Engineer: The binder covers a patch of a glyoxalase-like domain-containing protein from Actinomycetes, where a helix lies beside strands and acidic loops.

The target sequence is: MANHWGGVTIDCIDVERVAAFWSVLLDRQRGPSQPGWVYLGQRGDPQPRLVFQPVKEPKHGKARLHLDVVVDDIAQVVALGGRFTGERHDYDEGVVVVMADPEEHEFCLAQYY

The starting minibinder, 90 residues long, is: LSLRQIKGNVKIMKNFIEYMTKVPKLSEKAKEMLKELEKMVDEFLDDIDKGKLSEEEIWERYDEINDFMEALLREMGMEELIGLFVPRRQ

The two are predicted to dock like this:
């Protein structure tokens, strides 16, 4: 049996709010979940699930992991309520910006030319 | 910046314009600025595609577009987004 990457869990105080942001950004629908949690995707999907886990403790400091989200349209995240952190990197093949979600989870957006 | 990067950045601005034209309760000044910026962007990209612009003209037009985008973002109270759309020159 080979180990594999099943998903990413994001700790949230307001699970519905954070999951709604990511659901629209990734165009991924809710899958089966336990009460109080939200899962985006399901077993057998080509992409790993995103899991939004309720916690009571707020985030402290910068995240040590960032999701890398390749998008057709960086401006979409601004319209969804994402916050630009001020960090931008220009490459020959595209642009990468660091954003924060509604609970300040940092992630990278990449748009390729 | 290369021509590819300039075109890419301007296309990101175009997408932003599309989103913002759908936002309710924009000031009339912001709506007018969005229309003007869309025109500037569309003409710039078209002129580049038709090979009408020298390197100097491309930079002059890009500088004008960047200045206009900055002014638009300030008009909409979105100054924090300037760095997302307008690369720092130095």

How do they meet?

Analyst: Binder helix 1 runs from target D92, E93 and Y113, past Q111, to D73 and A75. Helix 4 and the following loop rest against target I74, V78, F84 and R88. All structures and effects on binding here are computational predictions, not measurements. Each variant is compared with the template, the best design up to that point.

Engineer: What does I12L do in helix 1?

Analyst: The modelled interaction is about the same, so I12 stays. Isoleucine rests against target Q111, while leucine only grazes I74, A75 and Q111. Moving the side chain's branch brings no evident benefit.

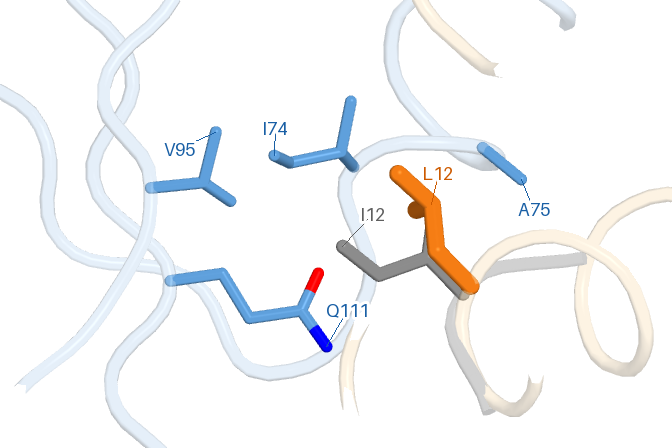
I12L near target I74, A75, V95 and Q111, with the old side chain gray, the new one orange and target residues blue. Each close-up shows one of several predicted models, with close polar atoms joined by dashes; the description keeps to bonds found in a majority of the models.

Engineer: And Y19V, further along that helix?

Analyst: The calculation has no real preference, and Y19 remains. Tyrosine hydrogen-bonds to target D73 and touches A75, Q76 and A79, while valine keeps only Q76. Those extra contacts apparently contribute little.

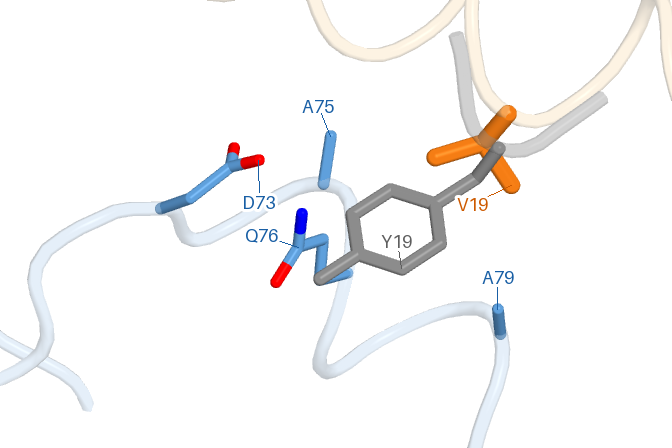
Y19V beside target D73, A75, Q76 and A79.

Engineer: What about L84Y in helix 4?

Analyst: It is favored by the calculation and becomes the template. Tyrosine keeps leucine's packing against target I74 and F84 and its backbone hydrogen bond to R88, adding contact with V97 and a hydrogen bond to Q111. A ring with a polar tip plausibly suits this hydrophobic patch with a polar rim. Binder R4 and F16 also gain hydrogen bonds.

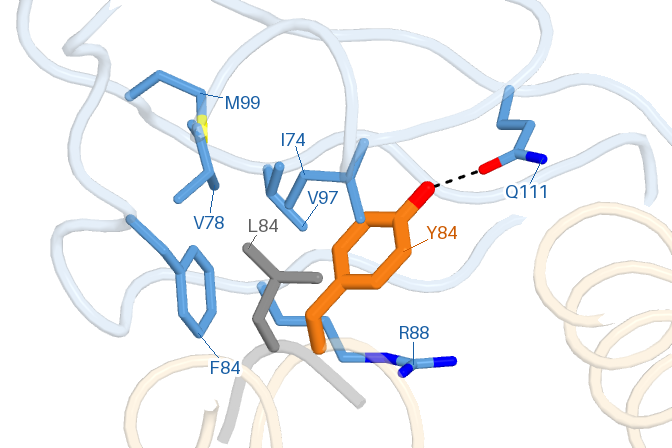
L84Y among target I74, F84, R88, V97 and Q111.

Engineer: How does Q5M/E80Y/L81I fare?

Analyst: The modelled interaction gets weaker, and the template stands. In helix 1, residue 5 trades target Y113 for Y91. In helix 4, Y80 gains packing against target V78, but I81 only skims I74 and V78, where leucine sat snugly. That looser fit may contribute, though no mutation is isolated.

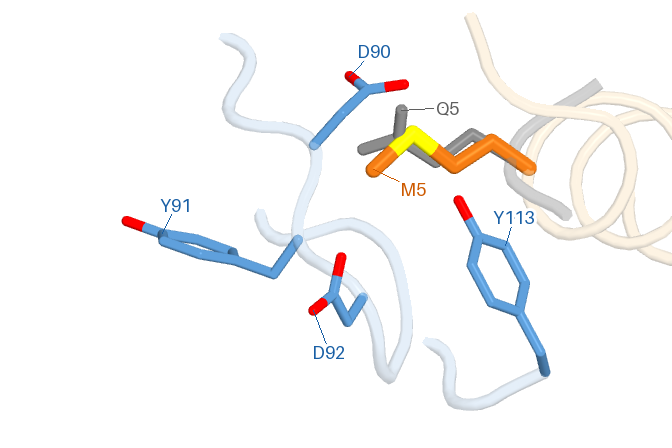
Q5M near target D90, Y91, D92 and Y113.

Engineer: What happens with I12V/N15H/E80K?

Analyst: It is strongly disfavored by the calculation and is dropped. In the template, I12 lies against target V95 and Q111, while N15 and E80 make only glancing contact. The variant cannot be placed reliably, so its contacts offer no explanation.

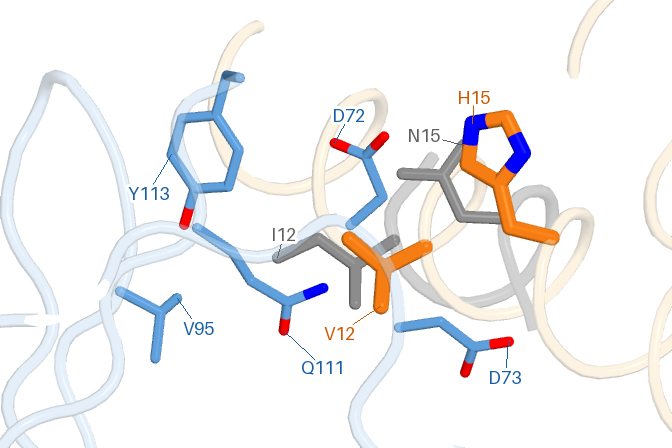
I12V and N15H with target D72, D73, V95 and Q111.

Engineer: And Q5R/E80D/Y84L?

Analyst: The modelled interaction holds level, so the template keeps Y84. R5 gains a salt bridge to target D92 and a hydrogen bond to the Y91 backbone, L84 gives up the bond to target Q111, and D80 stays peripheral. Gains and losses may cancel.

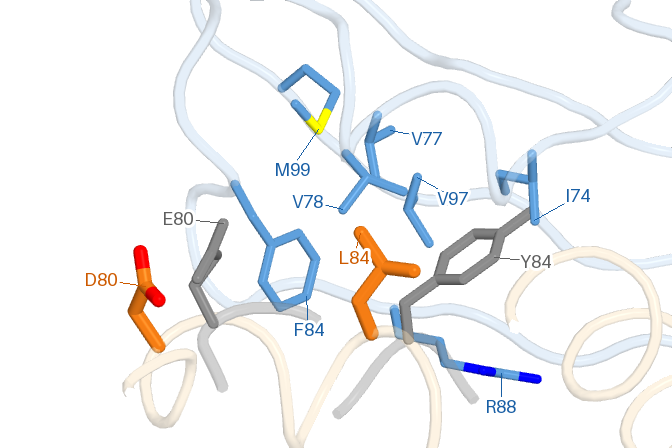
Y84L and E80D near target I74, V78, F84, R88 and V97.

Engineer: What does F16M do in helix 1?

Analyst: The calculation disfavors it, and F16 stays. Phenylalanine lies against target D73 and A75, with a backbone hydrogen bond to D73. With methionine, the binder's placement is uncertain. A rigid ring may seat against this surface better than a flexible chain.

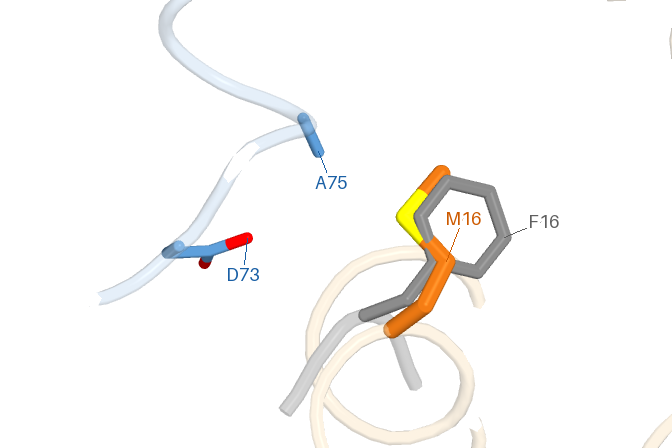
F16M beside target D73 and A75.

Engineer: How about P87L, in the loop after helix 4?

Analyst: The modelled interaction gets stronger, and L87 joins the template. Both residues lean on target R88, so the contacts don't explain the gain. Leucine might cover the arginine's aliphatic stem better, or free a backbone that proline constrains.

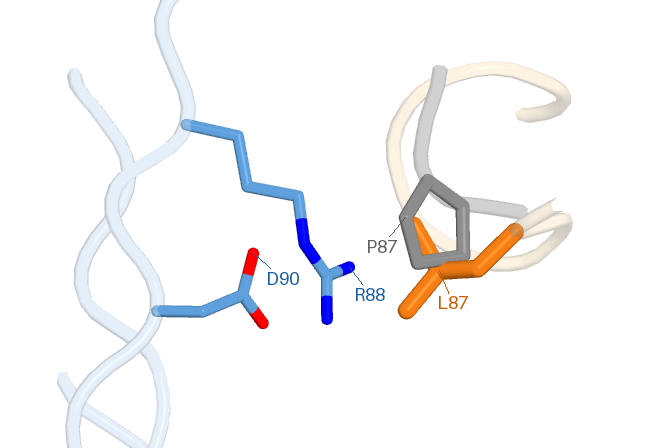
P87L with target R88 and D90.

Engineer: What comes of K11R/N15Q/Y84L?

Analyst: This variant is favored by the calculation, and all three mutations carry forward. Q15 keeps asparagine's hydrogen bond to the target D72 backbone, adding packing against D73 and a bond to Q111. L84 loses its own bond to Q111 but retains the hydrophobic contacts, and R11 has no consistent partner. Binder S2 and R4 also gain contacts with target D92. Glutamine may take over tyrosine's polar role, but the credit belongs to the set.

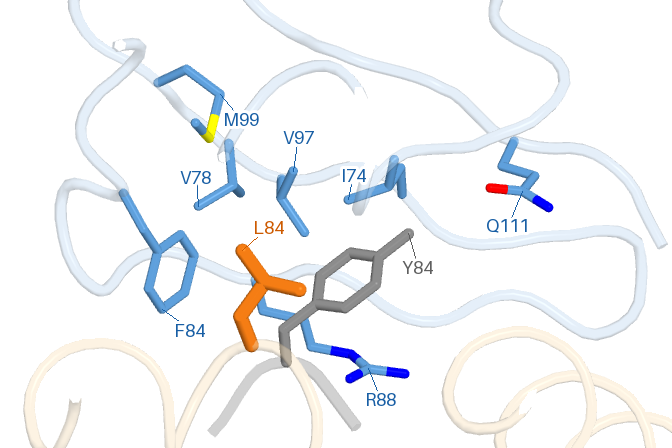
Y84L among target I74, F84, R88, V97 and Q111.

Engineer: And G8L in helix 1?

Analyst: The modelled interaction gets much weaker, so glycine stays. G8 just brushes target Y113, whereas leucine presses against G94, V95 and Y113, and binder S2 and R4 lose their hold on target D92. The added bulk probably shifts the start of the helix, at a cost the new contacts cannot repay.

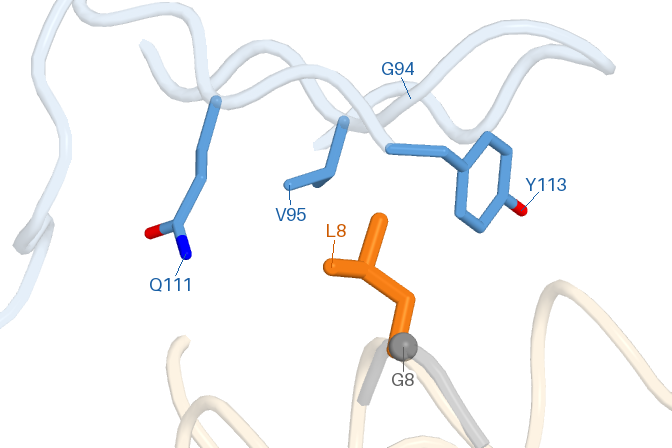
G8L near target G94, V95, Q111 and Y113.

Engineer: What does L84D do?

Analyst: The calculation strongly disfavors it, and L84 is retained. Leucine sits against target I74, F84 and V97, while the variant has no dependable placement. Burying a carboxylate among those nonpolar side chains would likely strip away its water with little compensation.

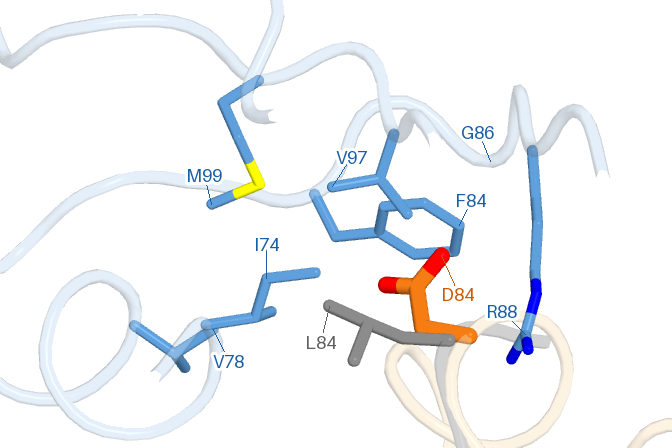
L84D laid onto the earlier design's pose, with target I74, F84, R88 and V97.

Engineer: How does Q15K compare?

Analyst: There is little change in the modelled interaction, and Q15 stays. Lysine still touches target D73 but lacks the hydrogen bonds to D72 and Q111. Its positive charge may suit this acidic loop, and binder Y19 gains a bond to D73 that could compensate.

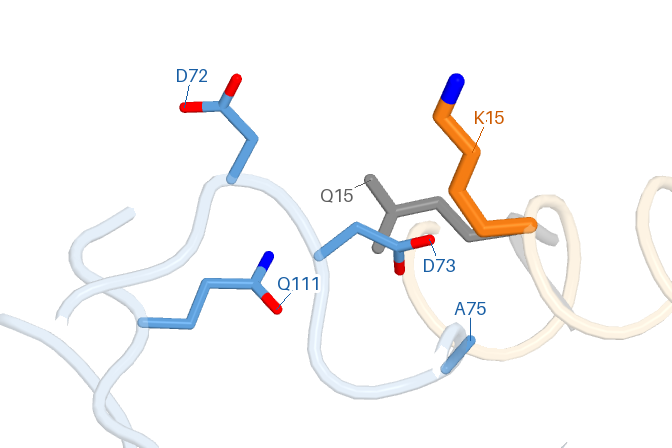
Q15K beside target D72, D73, A75 and Q111.

Engineer: What about L81R in helix 4?

Analyst: It weakens the modelled interaction and is set aside. Arginine keeps the contact with target V78 and adds a hydrogen bond to the G82 backbone, but binder L84 loses target I74, and binder Q5 loses Y113. The new bond seems not to repay the disturbed packing.

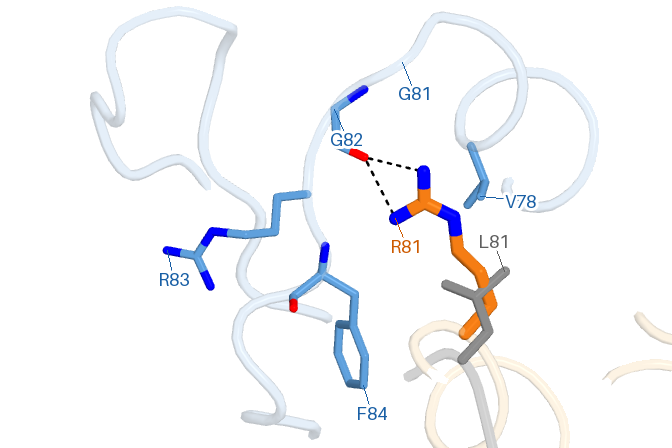
L81R near target V78, G82 and F84.

Engineer: And Q5Y?

Analyst: That variant is heavily disfavored by the calculation, so Q5 remains. Glutamine hydrogen-bonds to the target Y91 backbone and fits against Y91, D92 and Y113. With tyrosine, no trustworthy arrangement emerges. Its rigid ring may not fit where a slender polar chain does.

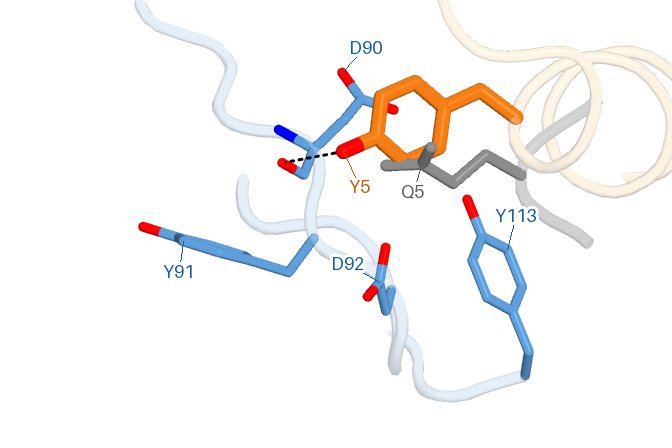
Q5Y with target D90, Y91, D92 and Y113.

Engineer: What happens with M13Q in helix 1?

Analyst: The calculation favors it, and Q13 enters the template. Neither residue touches the target consistently, so the contacts give no reason. An indirect effect on the binder's own fold is possible.

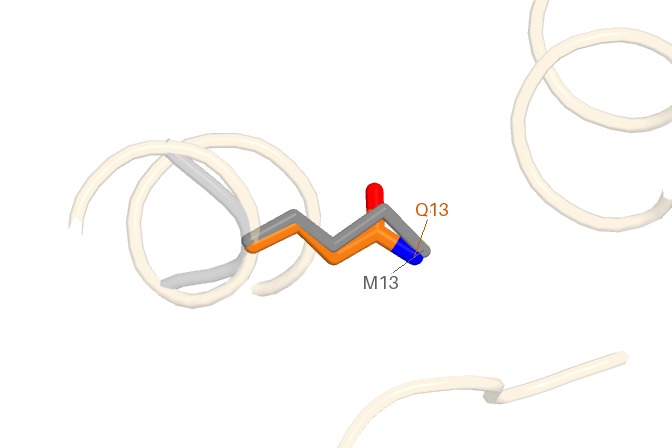
M13Q, with no target residue close enough to be drawn.

Engineer: How about F85Y in helix 4?

Analyst: The modelled interaction strengthens, and Y85 is kept. Phenylalanine rests on target A75, while tyrosine lightly touches I74, A75, V78 and R88. The hydroxyl may suit a partly polar setting, but no new hydrogen bond appears to account for the gain.

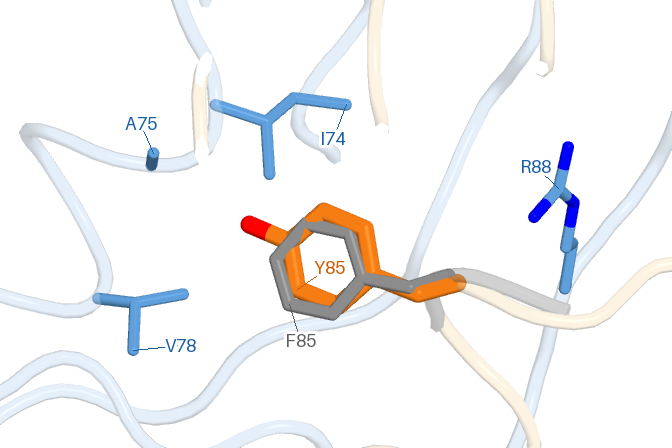
F85Y among target I74, A75, V78 and R88.

Engineer: What does E80I do?

Analyst: It makes the modelled interaction far weaker, and E80 stays. Both side chains merely graze target F84, leaving the loss unexplained. Perhaps a beta-branched hydrophobic residue suits this peripheral helical site less well than glutamate.

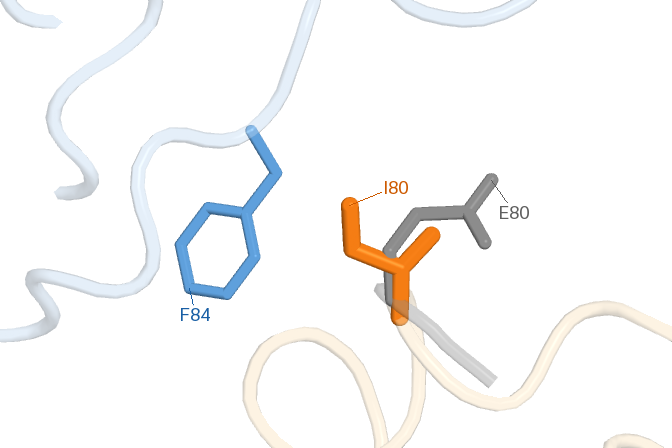
E80I beside target F84.

Engineer: And Q15N?

Analyst: The calculation disfavors it by a wide margin, so Q15 stays. Asparagine touches target D73 but loses the hydrogen bonds to D72 and Q111. Lysine loses them too without a penalty, on an earlier template, so the bonds alone are not the explanation. Side-chain length may matter.

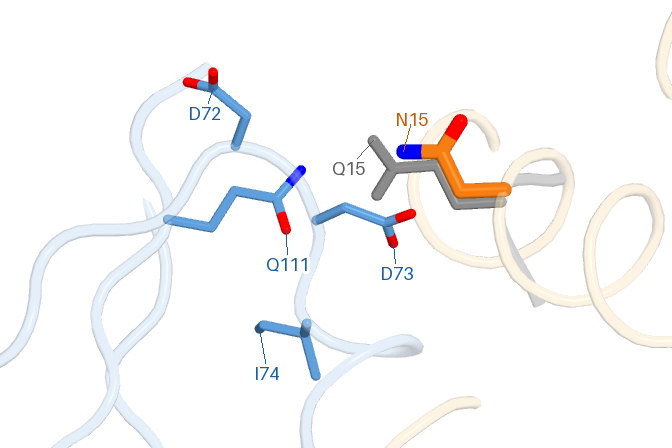
Q15N near target D72, D73, I74 and Q111.

Engineer: How does Q5Y/G8W/L81V fare?

Analyst: The modelled interaction gets much weaker, and the template is unchanged. Q5's bond to target Y91, G8's approach to Y113 and L81's contact with V78 give way to an unresolved placement. Q5Y is already damaging alone, and G8L suggests little room for tryptophan, but L81V's share is unknown.

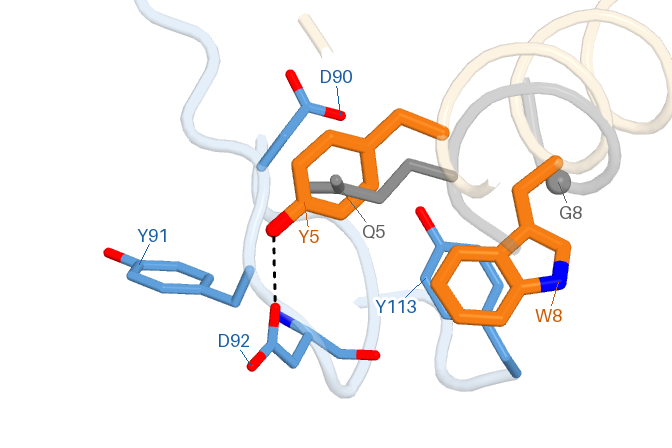
Q5Y and G8W with target D90, Y91, D92 and Y113.

Engineer: Which design comes out best overall?

Analyst: The one carrying K11R/M13Q/N15Q/F85Y/P87L, with position 84 back at leucine. Its predicted interface is confident, and its modelled interaction is far stronger than the starting design's.

Its sequence is: LSLRQIKGNVRIQKQFIEYMTKVPKLSEKAKEMLKELEKMVDEFLDDIDKGKLSEEEIWERYDEINDFMEALLREMGMEELIGLYVLRRQ

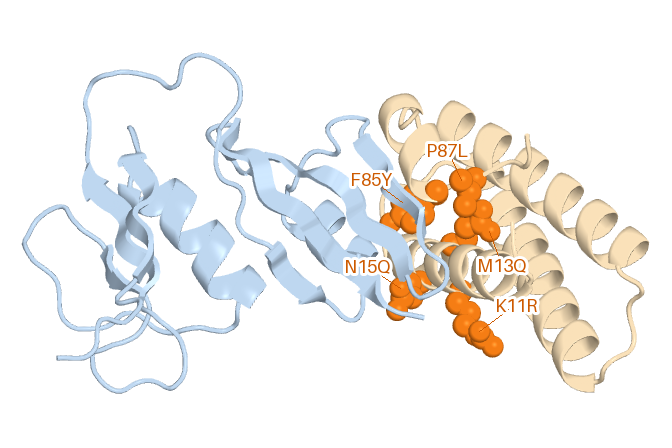
The final complex, with the target pale blue, the binder pale orange and side chains that differ from the start as orange spheres.

Engineer: So what does this target want from a binder?

Analyst: Along helix 1, the predictions favor polar side chains that reach the target's loops and strands. Binder S2 and R4 engage target D92, binder Q5 bonds to the Y91 backbone, and binder N9 bonds to R88. Position 15 does best with a long polar residue, glutamine or lysine, beside target D73. Glycine at 8 appears to leave needed room, while binder I12 and F16 cover target Q111 and A75.

On helix 4, they favor leucine at 81 against target V78, and leucine or tyrosine at 84 against target I74 and F84, with a backbone bond to R88. Tyrosine at 85, leucine at loop position 87 and glutamine back at 13 each help for less clear reasons.

The predictions argue against bulk at 8, tyrosine at 5, asparagine at 15, methionine at 16, isoleucine at 80, arginine at 81 and aspartate at 84. They also suggest judging any new contact by what the rest of the interface gives up to make it.